A tryptophan on a loop between two helices is the landmark of this site, which belongs to a winged helix-turn-helix domain-containing protein from Actinomycetes. The binder is an antibody Fv. All structures and outcomes here are computed, not measured.

Target: MHLTPTEFDLLLCLAGEPGTVLTRERLLAEVWGWPGASGTRTVDSHVKALRAKIGADRVRTVHGVGYALETGAGR

Starting Fv: VH: EVQLQQSGAELVRPGASVKLSCTTSGFSISKLVLHWVKQRPEQGLEWIGRLDVLSRRKKYDPKFQGKATITVDTSSNTAYLHLSSLTSEDTAVYYCDGPIYGSDDIYWGPGTSVTVSS VL: DIVMTQSPSSLTVTTGEKVTMTCKSSQSLHEAPGADNMLTWYQQKPGQSPKLLIYWASTRASGVPDRFTGSGSGTDFTLSISGVQAEDLAVYYCQNFLQVPLTFGAGTKLELK

The two are predicted to dock like this:
């Protein structure tokens, strides 16, 4: 499975704090360098693309807050 | 009001180093995602790198690794661009700029002129 | 690196005319369905710092007049000025905001007769 540079940076950002919910604003700042509130659909759309490549269960949505990388099955 | 303030013009010799400053006014630098941009008349604008002050994460254009280092002193609301081993190609105006957490705008400093005289 | 190509390099027009300039990226700035086009436009007047004009290809920044319109998607983007005014004398730059390095185009210089 081939990740784009942006998808890879998104995954690295989430993986830097596995299990921790990162806000959309923080993901915008770290991946794209602009934490502006408008354009949060960019985060959502890239997470959808990432899920399609690494498995839907690997990224958890916390509604109204952001996203977290799952720490692993069954432990 | 929100402002970025930059240090004054620098005249330096080849091989030297210089440290340019960018100070926030009207908001805490901890809210800034700080970018540095180089401008030469014939080369336009070049993105050097950024520092997300909140997370302390940095990214650089590979062309500037080893040339430029971005640091911050949050207690003084001041960030710095360190330029090393200066050559005539480093003669430029350097801008600090960036968005603030919660804002849909990008603020720009007035620029600092650096002249490297052989 | 994403290469940003602006054209034309300069334009000379009279006040009241419509101006159109383009920015092309070497790869799409729209990576996922529903995502923004990660492109910004800046205006730099003589002797001044750049100022944000348009972000995400088409959204005007605060305080930017309605005569400025950004459009396009993917690799092809356009900045239009309807009814150019004297104060619009500047160089206009586009910038990639999709991925590091956040490269700029070379600029389009707008000159008034």
């Amino acid at each position: 499975m081939h990740l784009t540079p942006t998808e890879f940076d998104l995954l690295l950002c989430l993986a830097g704090e596995p299990g921790t919910v990162l806000t959309r604003e923080r993901l915008l700042a770290e991946v794209w360098g602009w934490p502006g509130a408008s354009g949060t659909r960019t985060v959502d759309s890239h997470v959808k693309a990432l899920r399609a490549k690494i498995g839907a269960d690997r990224v958890r949505t916390v509604h109204g807050v952001g996203y977290a990388l799952e720490t692993g099955a069954g432990r | 009001e929100v402002q970025l303030q930059q240090s004054g013009a620098e005249l330096v010799r080849p091989g030297a180093s210089v440290k340019l400053s960018c100070t926030t006014s009207g908001f805490s630098i901890s809210k800034l995602v700080l970018h540095w941009v180089k401008q030469r008349p014939e080369q336009g604008l070049e993105w050097i790198g950024r520092l997300d002050v909140l997370s302390r994460r940095k990214k650089y254009d590979p062309k500037f690794q080893g040339k430029a280092t971005i640091t911050v002193d949050t207690s003084s609301n001041t960030a710095y661009l360190h330029l090393s081993s200066l050559t005539s190609e480093d003669t430029a105006v350097y801008y600090c700029d960036g968005p603030i957490y919660g804002s849909d705008d990008i603020y720009w400093g007035p620029g600092t002129s650096v002249t490297v005289s052989s | 690196d994403i290469v940003m190509t602006q054209s034309p390099s300069s334009l000379t027009v009279t006040t009241g005319e419509k101006v159109t300039m383009t920015c092309k990226s070497s790869q799409s700035l729209h990576e996922a369905p529903g995502a923004d086009n990660m492109l910004t436009w800046y205006q730099q007047k003589p002797g001044q710092s750049p100022k944000l004009l348009i972000y995400w290809a088409s959204t005007r920044a605060s305080g930017v007049p309605d005569r400025f319109t950004g459009s396009g998607s993917g690799t092809d983007f356009t900045l239009s000025i309807s009814g150019v005014q004297a104060e619009d004398l500047a160089v206009y730059y586009c910038q990639n905001f999709l991925q590091v390095p956040l490269t700029f185009g070379a600029g389009t210089k707008l000159e008034l007769k």

Numbering is sequential along each chain, with no antibody scheme. Binder residues are marked heavy or light; all others are the target's.

Initially, target Trp34 lies against heavy Pro99 and Ile106 and light Tyr55, Trp56 and Phe97, among others. CDR-H2 faces target Glu30, while CDR-L1 follows the helix bearing target Thr42 and Ser45. Each mutant is compared with the parent sequence, meaning the best design so far.

## Mutant 1

Checked in silico, heavy Pro99→Ser + light Asp36→Trp + light Tyr55→Arg looks like a major downgrade. In the parent sequence, the proline and tyrosine touch target Trp34, and the aspartate hydrogen-bonds to Thr42. No reliable pose emerges, so disruption of the tryptophan's pocket is only an inference.

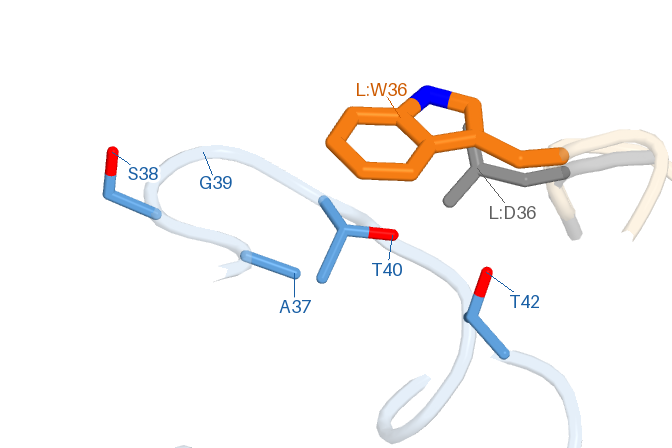
Light Asp36→Trp near target Ser38, Gly39 and Thr42, with the old side chain gray, the new one orange and target residues blue. Only one of the repeated predictions is pictured each time, with dashes for its possible hydrogen bonds; the description keeps to bonds found in a majority of the models.

## Mutant 2

Heavy Val33→Ile + heavy Asp104→Glu + light Phe97→Met makes predicted binding much worse. The original residues meet target Gly33 and Pro35, Ser38, and Trp34, respectively. Even conservative changes may add up around one loop, but the complex is too uncertain to tell.

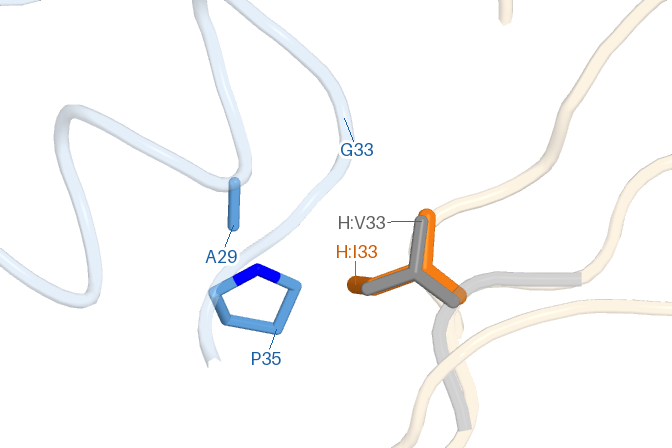
Heavy Val33→Ile beside target Ala29, Gly33 and Pro35.

## Mutant 3

With heavy His35→Leu + heavy Tyr101→Trp + light Trp56→His, modelled engagement is sharply reduced. Leucine cannot reproduce heavy His35's hydrogen bond to the target Gly33 backbone, and the other substitutions resize rings lying against Pro35 and Trp34. There is no dependable pose to confirm either explanation.

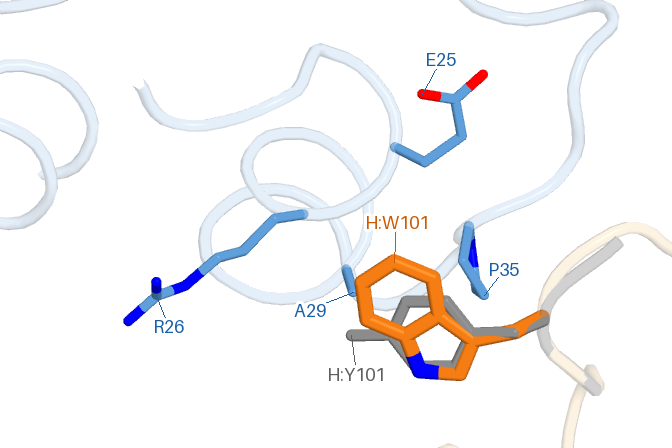
Heavy Tyr101→Trp with target Glu25, Arg26, Ala29 and Pro35.

## Mutant 4

Heavy Arg50→Lys + heavy Tyr101→Phe is predicted to impair binding. The CDR-H2 arginine hydrogen-bonds to the backbone of target Glu30 and Val31 and touches Gly33. Lysine keeps only the Glu30 bond, plausibly because it lacks arginine's broad, forked head. In CDR-H3, phenylalanine retains target Glu25 and Pro35 but loses Ala29.

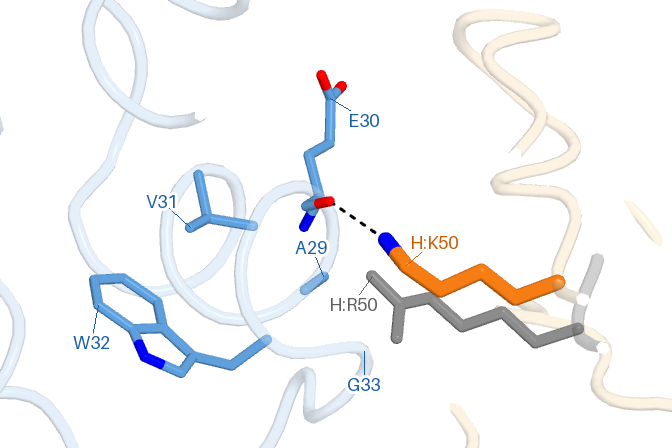
Heavy Arg50→Lys with target Glu30, Val31 and Gly33.

## Mutant 5

In the heavy Arg50→Met + heavy Lys59→Arg + heavy Tyr101→Gln mutant, computed binding is weaker. Methionine still touches target Gly33 but cannot donate the backbone hydrogen bonds, and glutamine loses the tyrosine's packing. Heavy Arg59 keeps the Asp9 salt bridge and reaches the Glu30 backbone, apparently without making up the difference.

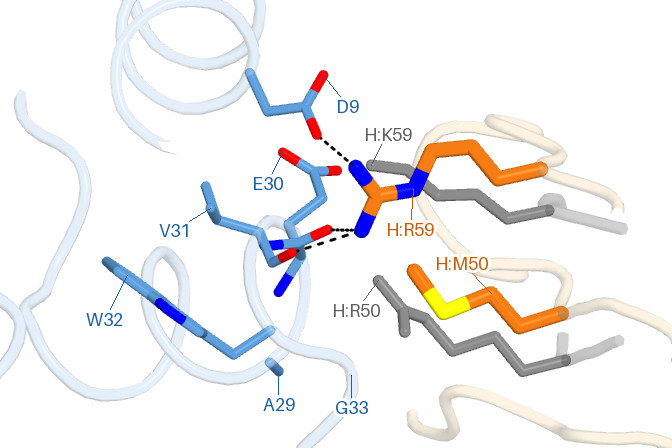
Heavy Arg50→Met + heavy Lys59→Arg with target Asp9, Glu30 and Gly33.

## Mutant 6

For heavy Arg50→Lys + heavy Ser103→Pro, the predicted result is a large loss. The serine's backbone hydrogen-bonds to target Trp34. Proline has no amide hydrogen and restricts loop shape, which might compound losing the arginine, though the mutant cannot be placed reliably.

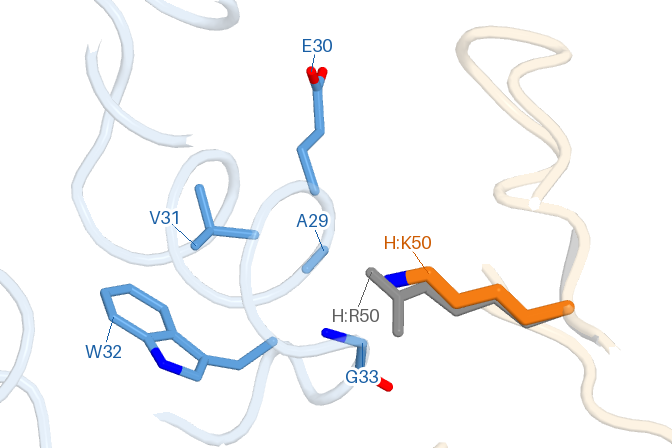
Heavy Arg50→Lys, laid onto the parent sequence's pose, near target Glu30, Val31 and Gly33.

## Mutant 7

In silico, heavy Asp105→Ile + light Gly34→Ser + light Leu98→Ile looks like a steep downgrade. Light Ser34 trades backbone hydrogen bonds with target Arg41 and Ser45 for contact with Thr42, and light Ile98 loses the backbone bond to Trp32. Heavy position 105 has little contact either way, so altered light-chain loop geometry is a reasonable suspect.

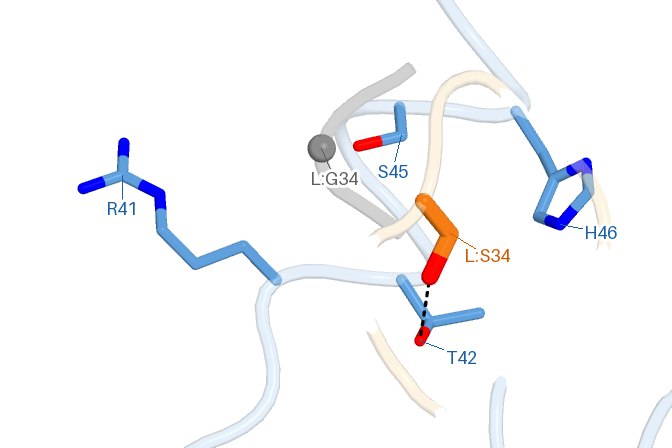
Light Gly34→Ser with target Arg41, Thr42, Ser45 and His46.

## Mutant 8

Heavy Ser55→Leu + light Tyr55→Leu + light Leu102→Ile makes the Fv bind far worse in the model. Of the original residues, only the framework tyrosine has substantial contact, against target Trp34. Losing its ring may matter, but no trustworthy pose is available.

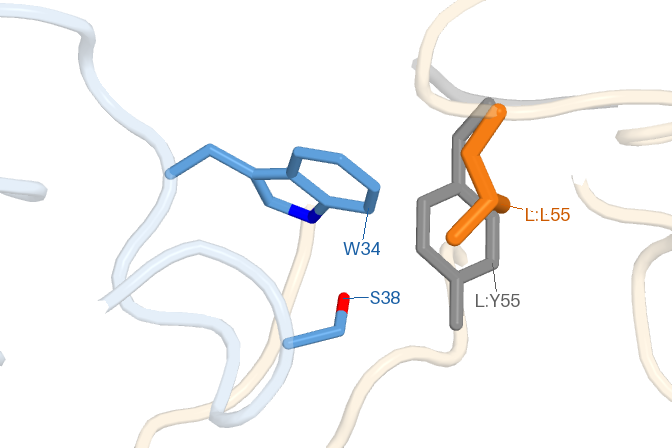
Light Tyr55→Leu with target Trp34 and Ser38.

## Mutant 9

With heavy Asp105→Thr + light His30→Ser + light Pro33→Glu, predicted engagement improves, and this becomes the parent sequence. The substituted residues' own contacts are essentially unchanged and do not explain it. Elsewhere, light Asp36 gains a salt bridge to target Arg41 and heavy Gly102 a backbone hydrogen bond to Pro35, suggesting that the loops settle differently.

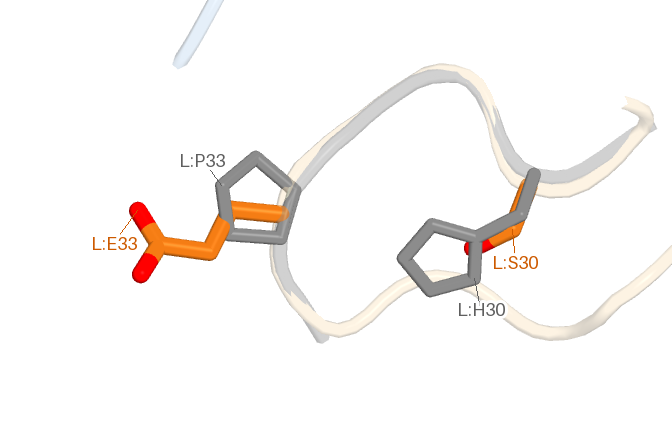
Light Pro33→Glu + light His30→Ser, with no target residue close enough to draw.

## Mutant 10

Heavy Lys59→Pro + heavy Pro99→Lys is expected to make little difference to binding, and is not kept. Heavy position 59 loses its salt bridge to target Asp9, but heavy Arg57 picks one up, perhaps compensating. Heavy Lys99 rests against Trp34, where proline now meets only Pro35.

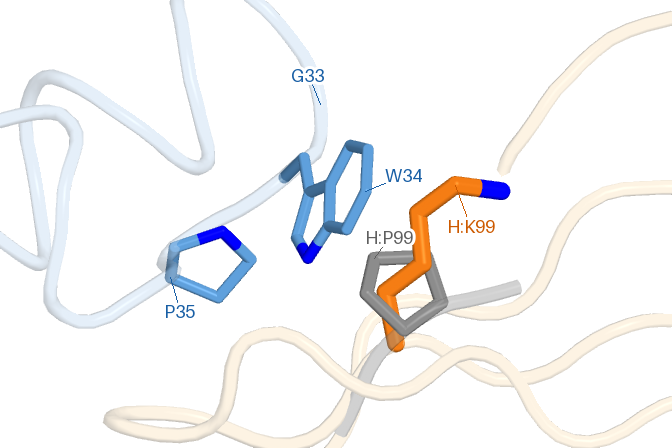
Heavy Pro99→Lys with target Gly33, Trp34 and Pro35.

## Mutant 11

In the heavy Val33→Leu + light Gly34→Asp + light Gln99→His mutant, modelled binding is much weaker. Leucine adds contact with target Ala29 and histidine with Thr6, but light Asp34 loses the backbone bond to Arg41. Glycine permits turns that other residues resist, so CDR-L1 may need it here, consistent with mutant 7.

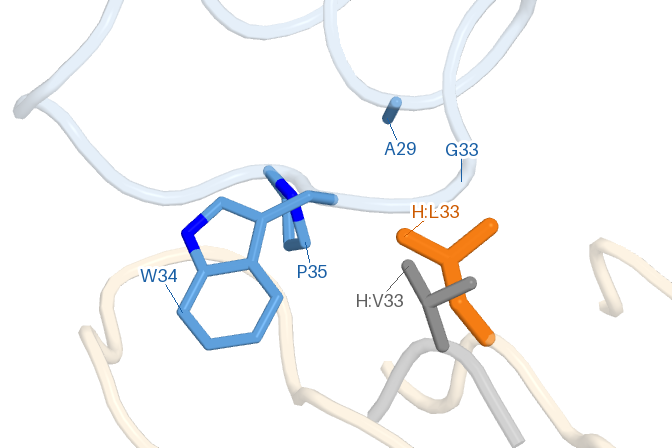
Heavy Val33→Leu with target Ala29, Gly33, Trp34 and Pro35.

## Mutant 12

For heavy Val33→Leu + heavy Lys58→Thr + heavy Pro99→Gly, the computed result is a gain, and all three carry forward. The longer CDR-H1 leucine again reaches target Ala29, the glycine only grazes Pro35, and heavy position 58 has no lasting contact before or after. Heavy Asp52 and Leu54 now engage target Arg26, and heavy Ser103 forms a backbone bond with Gly36. The benefit may come from this wider adjustment.

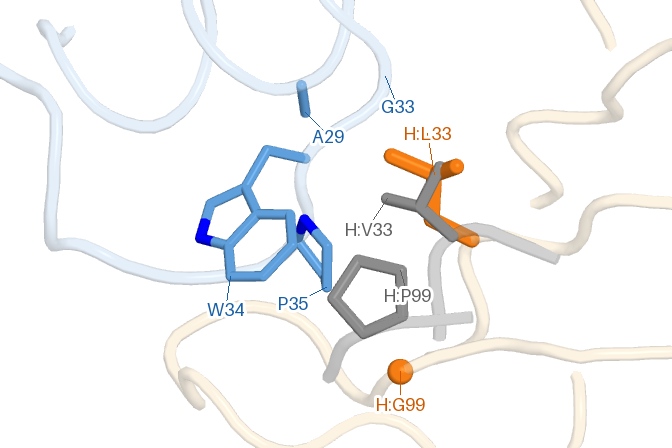
Heavy Val33→Leu + heavy Pro99→Gly with target Ala29, Gly33, Trp34 and Pro35.

## Mutant 13

Checked computationally, heavy Arg50→Gly + heavy Gly102→Lys + light Gln99→Ser looks like a severe downgrade. The arginine's bonds to target Glu30 and Val31 vanish, as does the glutamine's packing against Pro5. The new lysine keeps the Pro35 backbone bond and touches Glu25, which seems poor compensation.

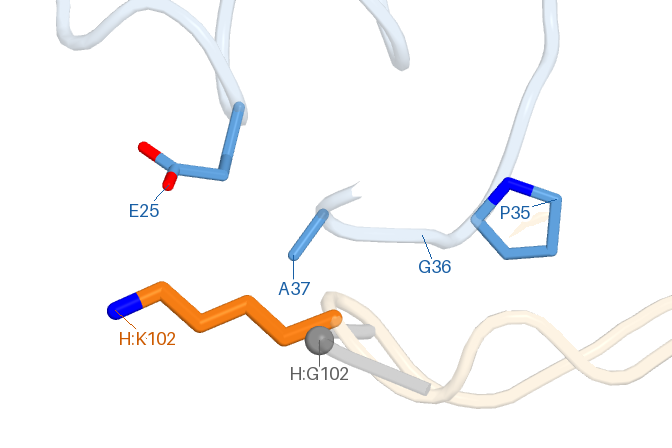
Heavy Gly102→Lys with target Glu25, Pro35, Gly36 and Ala37.

## Mutant 14

Heavy Asp104→Lys + light Glu33→Leu + light Leu102→Arg makes predicted binding far worse. The aspartate hydrogen-bonds to target Trp34, Ala37 and Ser38, whereas lysine, a donor replacing an acceptor, merely brushes Ser38. Light Leu33 loses the Ser45 bond. Light Arg102 reaches the backbone of target Val31 and Trp32, but light Leu98 loses its own bond to Trp32.

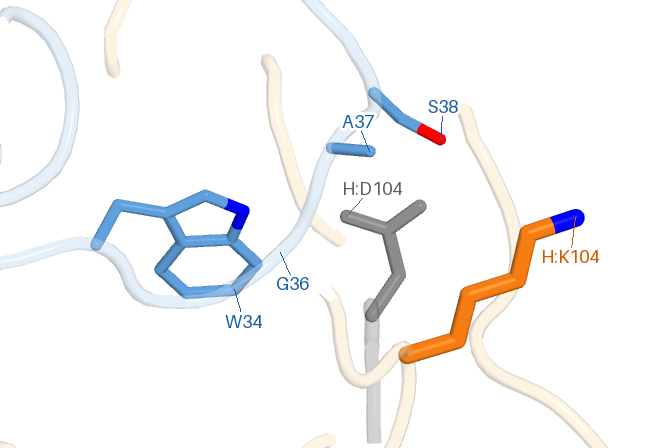
Heavy Asp104→Lys with target Trp34, Gly36, Ala37 and Ser38.

## Mutant 15

With heavy Ser55→Ala + light Asp36→Tyr + light Tyr55→Leu, computed engagement drops steeply. This removes a hydroxyl now bonded to target Glu30, a carboxylate paired with Arg41, and a ring against Trp34 and Ser38. Any could contribute, and the new contacts cannot be modelled with confidence.

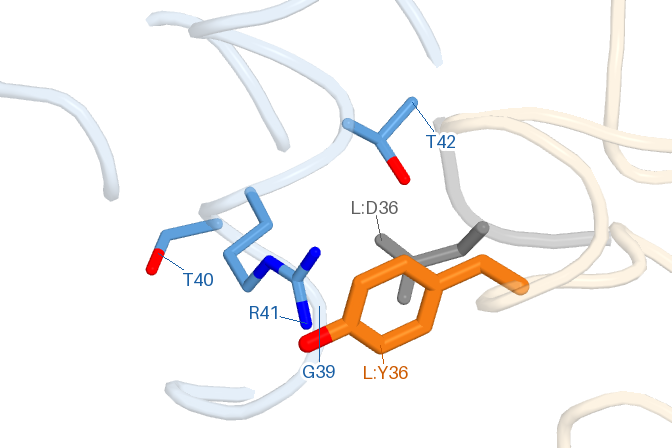
Light Asp36→Tyr with target Gly39, Thr40, Arg41 and Thr42.

## Mutant 16

Light Asp36→Gln + light Gln99→His is predicted to improve binding, and both are kept. Glutamine gives up the salt bridge to target Arg41 but preserves the Thr42 hydrogen bonds and lies against Gly39 and Arg41, suggesting that polar fit matters more here than charge. Histidine maintains the Pro5 contact, and heavy Leu33 now also touches Trp34.

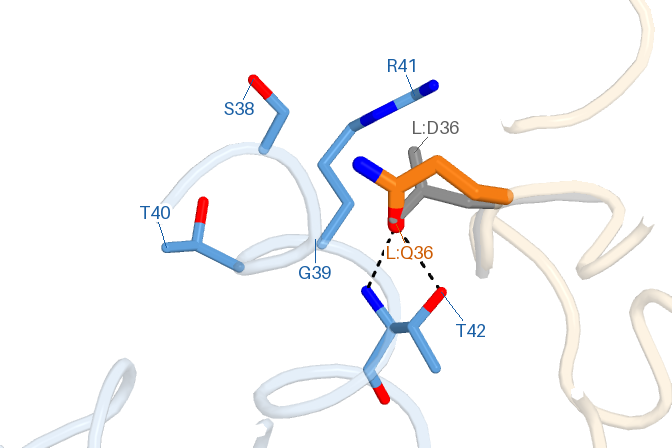
Light Asp36→Gln with target Gly39, Arg41 and Thr42.

## The resulting design

Mutant 16 is the overall best, with a confidently modelled interface and a far better prediction than the start. It carries heavy Val33→Leu + Lys58→Thr + Pro99→Gly + Asp105→Thr and light His30→Ser + Pro33→Glu + Asp36→Gln + Gln99→His.

Final Fv: VH: EVQLQQSGAELVRPGASVKLSCTTSGFSISKLLLHWVKQRPEQGLEWIGRLDVLSRRTKYDPKFQGKATITVDTSSNTAYLHLSSLTSEDTAVYYCDGGIYGSDTIYWGPGTSVTVSS VL: DIVMTQSPSSLTVTTGEKVTMTCKSSQSLSEAEGAQNMLTWYQQKPGQSPKLLIYWASTRASGVPDRFTGSGSGTDFTLSISGVQAEDLAVYYCQNFLHVPLTFGAGTKLELK

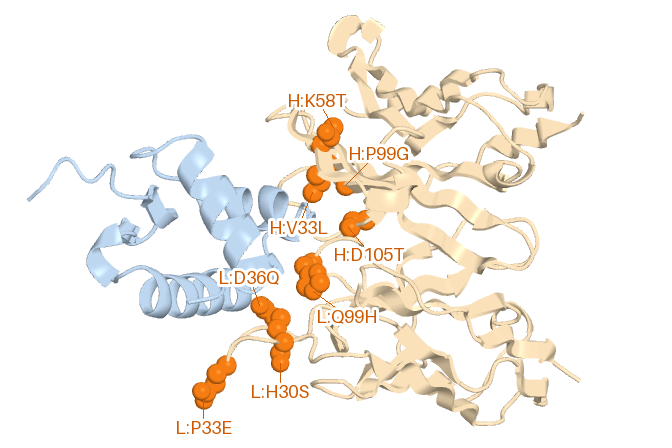
The final complex, with the target pale blue, the binder pale orange and side chains that differ from the start as orange spheres.

## What this target wants

The predictions favor enclosing target Trp34 with aromatics at light 55, 56 and 97 and aliphatic side chains at heavy 33 and 106. Around that pocket, they favor hydrogen bonds to the target backbone from heavy His35, Arg50 and Asp104. Along the Thr42 helix, they prefer glycine at light 34 and a modest polar side chain such as glutamine at light 36.

Substitutions always came in groups, so individual blame remains tentative. Still, the predictions argue against replacing heavy Arg50, heavy Asp104 or light Tyr55, adding a side chain at light 34, or putting a bulky aromatic at light 36.